# Mutating an antibody Fv against a Pseudomonas Nudix hydrolase domain-containing protein

Target, a Nudix hydrolase domain-containing protein from Pseudomonas: MSGKERRYKARATIICLRSGKVLLVRKKGGKWNFPGGTVEAGEQPVQAAARELEEETRLRCLGLLQLCSVEVGNIVHHVFTTQFDDYTEAVADNEIVACKWVRREQLDGTALTANATALMLRRLPALCAG

Starting Fv, numbered sequentially along each chain: VH: QVQLKESGPGLVAPSQSLSITCTVSGFSITNSYDHWVRQPPGKGLEWLGMMNGGGYTLYNSALKSRLSISKDNSKSQVFLKMNSLQTDDTAMYYCASQGFDEGGLSDYWGQGTSVTVSS VL: DIVMTQSPSSLAMSVGQKVTMNCKSSQSLLIEFVGINFLAWYQQKPGQSPKLLIYFASNRASGVPDRFIGSGSGTDFTLTISSVEAEDLADYFCQQKFKSPHTFGGGTKVEIK

Every structure and binding outcome here came from computation, not experiment.

## Variant 1

Heavy-chain N31->L/F100->I was combined with light-chain F33->L. N31 had rested on target P45, F100 on target Q66, L67 and C68, and F33 on a largely hydrophobic target patch including I15, L17 and V22.

Predicted affinity fell sharply, and the Fv could not be placed reliably. Isoleucine may have been a poor substitute for the flat F100 ring, though the mutations' effects could not be separated.

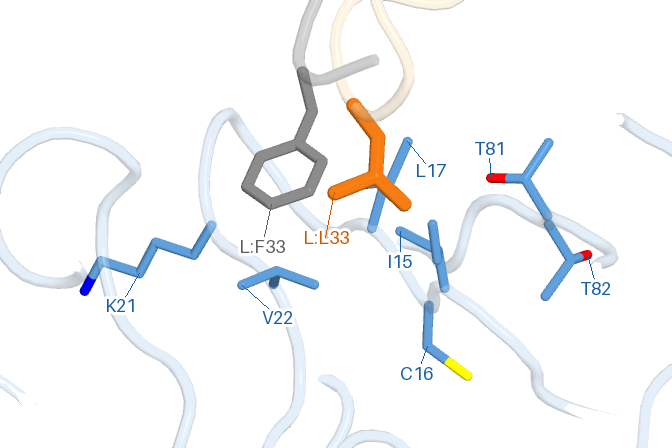
Light-chain F33->L overlaid on the baseline pose, with the old side chain gray, the new one orange and target residues, including I15, L17 and V22, blue. Dashes in these pictures mark polar contacts in a single prediction; the text goes by what most predictions agree on, which may be fewer bonds.

## Variant 2

Heavy-chain G104->H accompanied light-chain I36->W. G104 had no persistent contact, while I36 grazed target L67 and C128.

The predicted effect was strongly negative, with no dependable binding mode. Either replacement might have been too bulky.

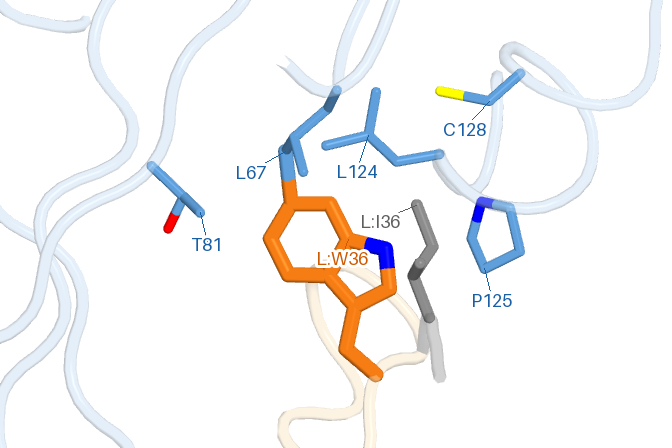
Light-chain I36->W near target L67, P125 and C128.

## Variant 3

Heavy-chain G54->A came with light-chain V34->Q/Y55->P. G54 had brushed target V46 and Q47, V34 lay against target I15, L67 and L124, and framework Y55 had no regular partner.

The combination was expected to reduce affinity greatly, and its pose was uncertain. Glutamine probably suited that hydrophobic patch poorly, and proline could have distorted the framework.

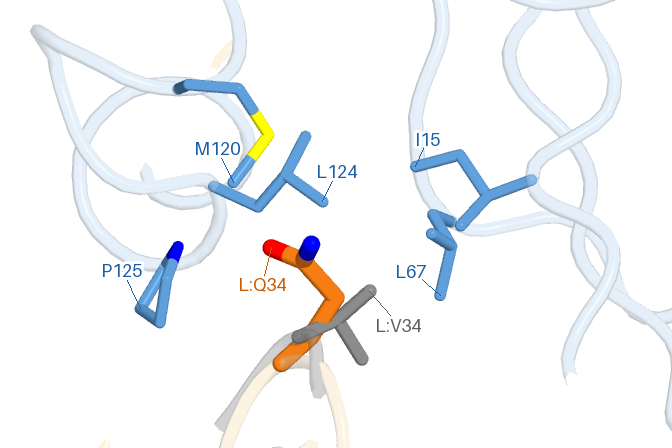
Light-chain V34->Q overlaid on the baseline pose beside target I15, L67 and L124.

## Variant 4

Heavy-chain N31->L/Y33->Q was paired with light-chain N59->E. N31 had sat against target P45, while Y33 lightly touched target Q66 and F80, and N59 skimmed target C128 and A129.

Predicted affinity fell steeply. No convincing complex emerged to explain why, although losing the Y33 ring was one candidate.

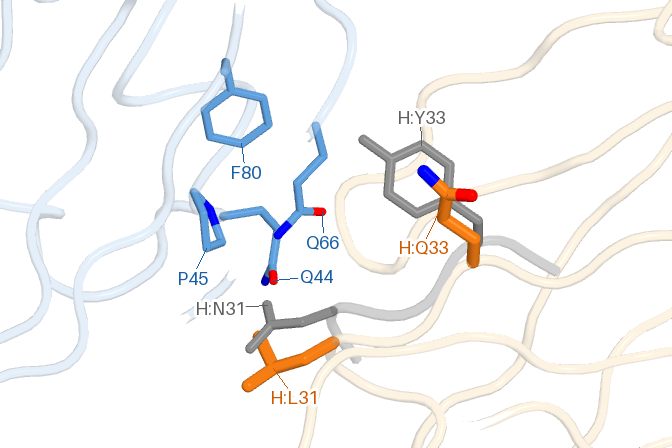
Heavy-chain N31->L/Y33->Q overlaid on the baseline pose near target P45, Q66 and F80.

## Variant 5

Heavy-chain G54->Q/Y56->F/G104->M altered peripheral positions. G54 had just reached target V46 and Q47, Y56 grazed target L62, and G104 made no lasting contact.

The predicted effect was severely negative, and the orientation was unresolved. Replacing the glycines may have crowded or strained their loops.

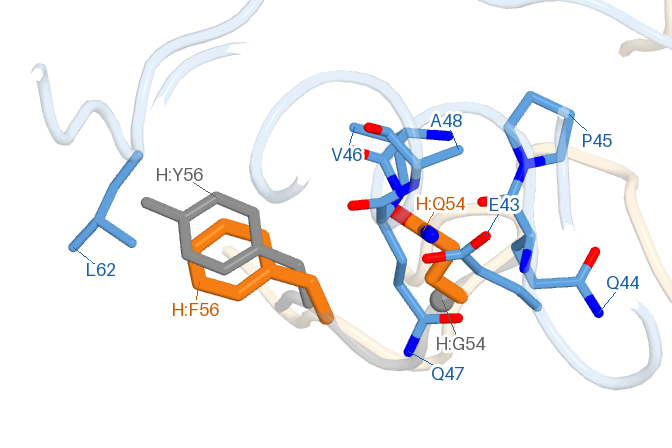
Heavy-chain G54->Q/Y56->F overlaid on the baseline pose near target V46, Q47 and L62.

## Variant 6

Heavy-chain N52->F joined light-chain V34->L/I36->L. N52 had brushed target V46, V34 rested on target I15, L67 and L124, and I36 skimmed target L67 and C128.

Predicted affinity rose, and this became the baseline. F52 lay along target G63, L64 and L65, while L34 met target I15, L17 and L67, and L36 settled against target C128. Fuller hydrophobic packing probably helped, though no single mutation could be credited.

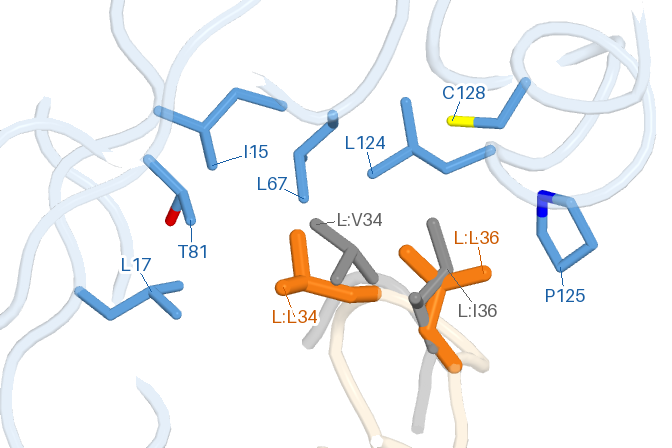
Light-chain V34->L/I36->L among target I15, L17, L67 and C128.

## Variant 7

Heavy-chain F100->L accompanied light-chain F33->G/L34->Q. F100 had covered target Q66 to C68. F33 and L34 shared the patch around target I15 and L17, with the F33 backbone hydrogen-bonded to target R104.

Predicted affinity fell far below the baseline, leaving no trustworthy pose. Removing so much nonpolar surface was the likely cause.

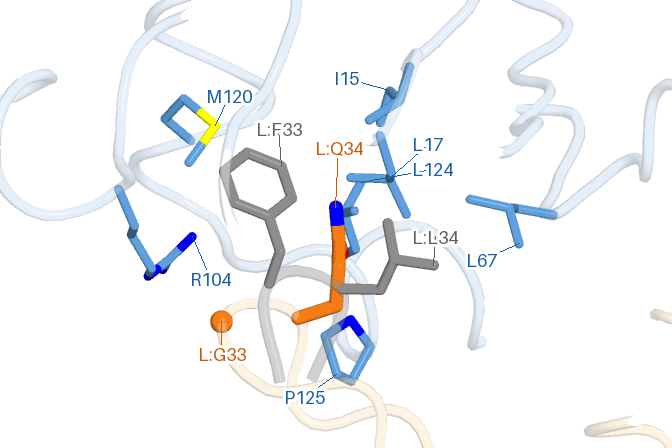
Light-chain F33->G/L34->Q overlaid on the baseline pose near target I15, L17, L67 and R104.

## Variant 8

The mutations were heavy-chain T30->S/S32->A/Y56->V. T30 had leaned on target Q44 and Y56 on target L62 and G63, while S32 lacked a steady partner.

This set was expected to reduce affinity. The S30 backbone hydrogen-bonded to target Q44, A32 stayed free, and V56 only grazed target V46. Light-chain F38 gained target L67, but light-chain L34 lost target L17, and heavy-chain Y33 and F52 lost target L65. Valine was perhaps too short to preserve the tyrosine's packing.

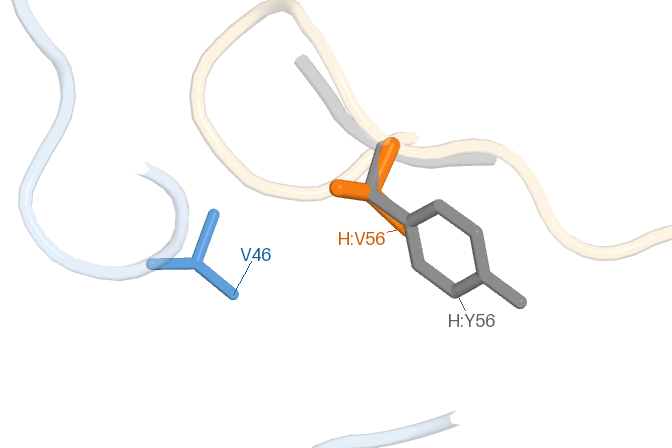
Heavy-chain Y56->V near target V46, with the baseline Fv overlaid on the new pose.

## Variant 9

Heavy-chain F52->N/Y56->Q came with light-chain I31->N. The two rings had together covered target L62 to L65, and I31 brushed target L17 and Q83.

The predicted effect was negative. In a shifted pose, N52 met target V46 and Q56 hydrogen-bonded to the backbone of target C61 and L64. Light-chain N31 and F38 contacted target L17 and L67, respectively. These gains apparently did not repay the lost aromatic packing.

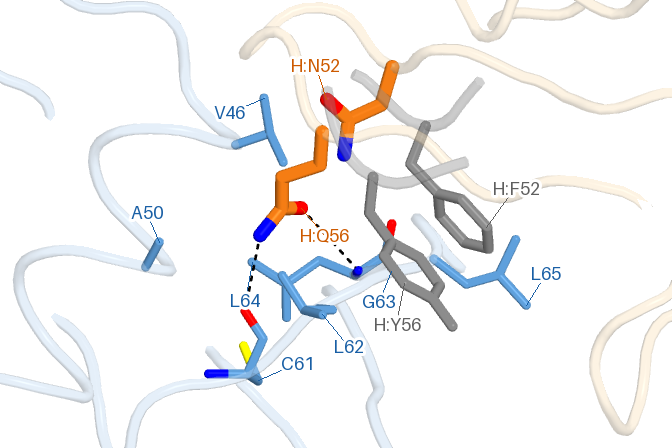
Heavy-chain F52->N/Y56->Q beside target V46 and C61 to L65.

## Variant 10

Heavy-chain E102->Q was combined with light-chain F33->L/G35->F. F33 had contacted target I15, L17, V22, R104, L107 and M120. Neither E102 nor G35 had a consistent partner.

Predicted affinity rose, and all three mutations entered the baseline. L33 lay against target L17, G20, K21 and R104, while F35 reached target L121, R122 and P125. Light-chain L36 gained target L67, and light-chain Y55 and F56 engaged target C128. Q102 remained free. Covering additional helical surface with a ring plausibly helped, but G35->F was not tested alone.

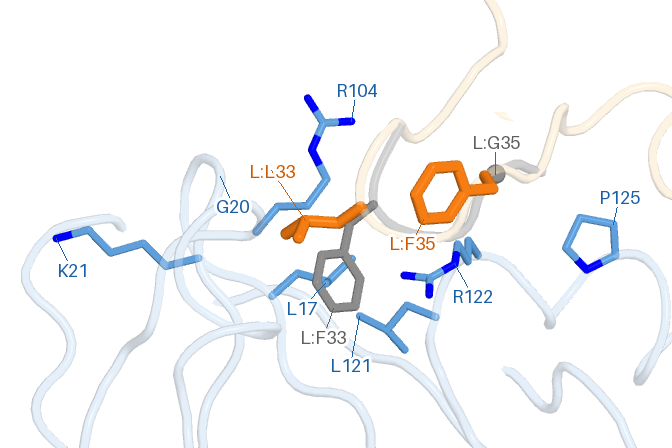
Light-chain F33->L/G35->F near target L17, R104, L121 and P125.

## Variant 11

Heavy-chain Y33->S/G54->S joined light-chain Y55->P. Y33 had lain on target L65 and Q66 and hydrogen-bonded to the backbone of target L64 and Q66. G54 skimmed target V46, and Y55 bonded to the target C128 backbone.

These changes were expected to reduce affinity greatly, and no reliable complex formed. Serine probably could not match the tyrosine's reach, and proline had no side-chain hydrogen bond to offer.

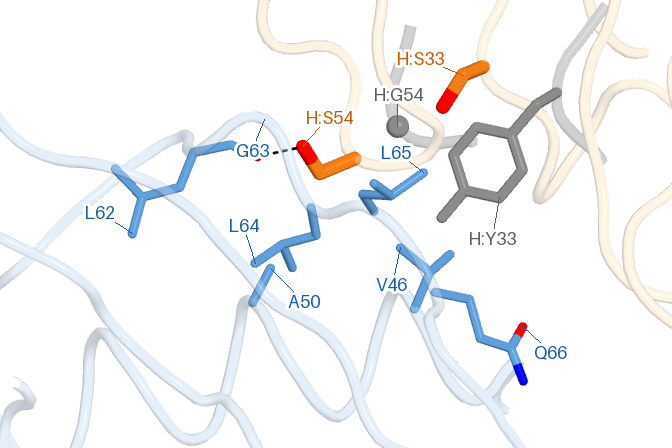
Heavy-chain Y33->S/G54->S near target V46, L64, L65 and Q66.

## Variant 12

Heavy-chain Y33->W/G53->A accompanied light-chain L34->I. Y33 had engaged target L64 to Q66, G53 grazed target V46, and L34 nestled among target I15, L17, L67, T81 and L124.

Predicted affinity fell sharply, and placement was uncertain. Tryptophan lacked the tyrosine hydroxyl, and beta-branched isoleucine may have fitted less well than leucine.

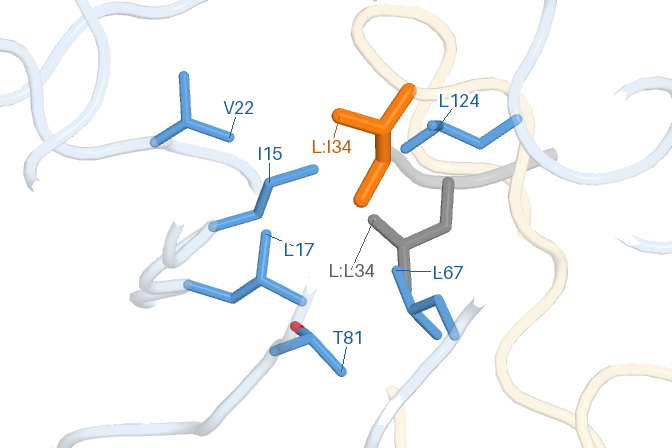
Light-chain L34->I among target I15, L17, L67 and L124.

## Variant 13

Heavy-chain G103->S was paired with light-chain Y55->R/H102->Y. Only Y55 had held a steady contact, its hydrogen bond to the target C128 backbone.

The predicted effect was positive, and the variant became the baseline. R55 hydrogen-bonded to the target L67 backbone, and light-chain N59 gained a bond to that of target P125. S103 merely brushed target G130, and Y102 had no regular partner. Arginine's long reach as a donor may have helped, although its contribution was not isolated.

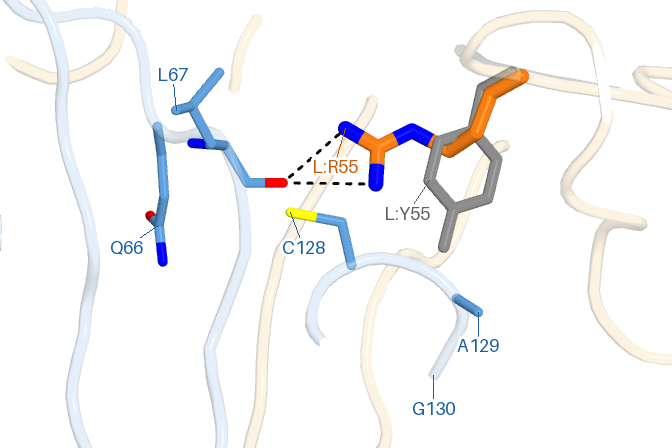
Light-chain Y55->R near target Q66, L67 and C128.

## Variant 14

Light-chain F35->L/L36->G/R55->D came next. F35 had covered target R104, L121, R122 and P125, L36 touched target L67, L124 and P125, and R55 bonded to the target L67 backbone.

Predicted affinity fell heavily, with no well-defined pose. The smaller residues probably gave up packing, and aspartate could not replace arginine as a hydrogen-bond donor.

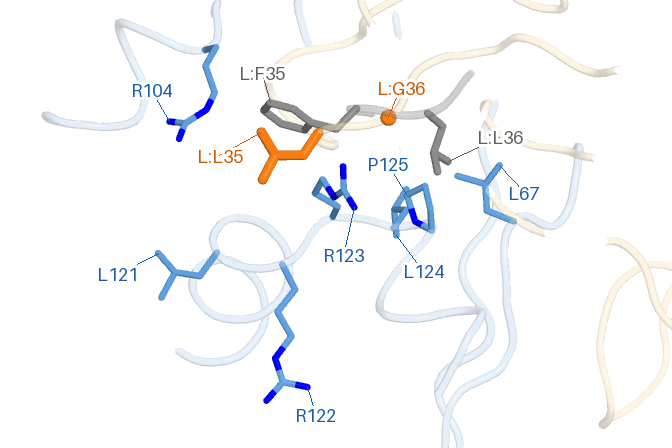
Light-chain F35->L/L36->G beside target L67, R104 and L121 to P125.

## Variant 15

Heavy-chain G54->K/F100->Y changed a glycine that had skimmed target V46 and a ring lying across target Q66, L67 and C68.

The predicted effect was strongly negative, and the binding mode was unclear. The added hydroxyl may have been hard to bury, but lysine in place of a loop glycine was equally suspect.

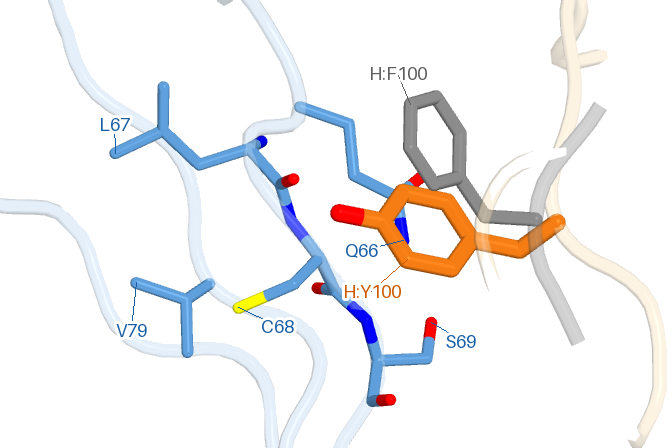
Heavy-chain F100->Y overlaid on the baseline pose near target Q66, L67 and C68.

## Variant 16

Heavy-chain G53->P/D107->A replaced a glycine that had just reached target V46 and an aspartate without persistent target contact.

The pair was expected to enhance affinity and was kept. P53 rested against target V46, A107 stayed free, and heavy-chain Y56 lost target G63. Proline may have added packing and stiffened its loop, though an indirect effect of A107 remained possible.

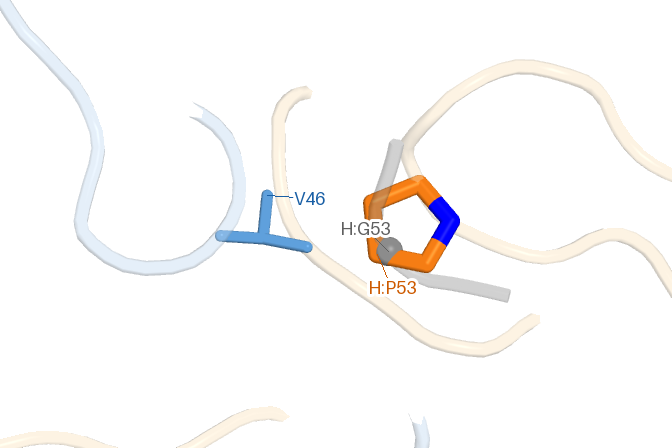
Heavy-chain G53->P beside target V46.

## What the predictions favored

Variant 16, which also carried the mutations of variants 6, 10 and 13, was the best design, with predicted affinity far above the start and a confidently modelled interface.

Final Fv: VH: QVQLKESGPGLVAPSQSLSITCTVSGFSITNSYDHWVRQPPGKGLEWLGMMFPGGYTLYNSALKSRLSISKDNSKSQVFLKMNSLQTDDTAMYYCASQGFDQSGLSAYWGQGTSVTVSS VL: DIVMTQSPSSLAMSVGQKVTMNCKSSQSLLIELLFLNFLAWYQQKPGQSPKLLIRFASNRASGVPDRFIGSGSGTDFTLTISSVEAEDLADYFCQQKFKSPYTFGGGTKVEIK

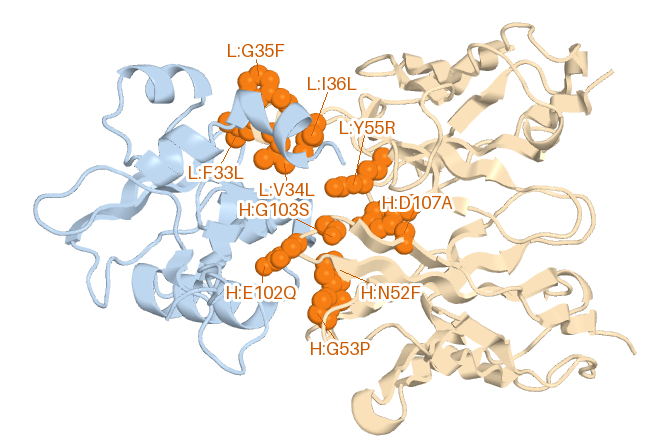
The final complex, with the target pale blue, the Fv pale orange and side chains that differ from the start as orange spheres.

The predictions favored a hydrophobic light-chain CDR-L1. Its L33, L34 and L36 covered the surface around target I15, L17, L67 and L124, and its F35 ring lay on the helix bearing target L121 and P125. Nearby, light-chain R55 and N59 supplied polar side chains that bonded to the target backbone.

On the heavy chain, they favored aromatic rings along target L62 to C68: Y56, F52, F100 and Y33, the last also hydrogen-bonding to the target backbone. Compact heavy-chain P53 met target V46.

They disfavored variants with glutamine at light-chain 34, tryptophan or glycine at light-chain 36, or proline or aspartate at light-chain 55, as well as every variant replacing heavy-chain G54 or those heavy-chain rings. Because mutations always came in groups, each of these single-position preferences remained an inference.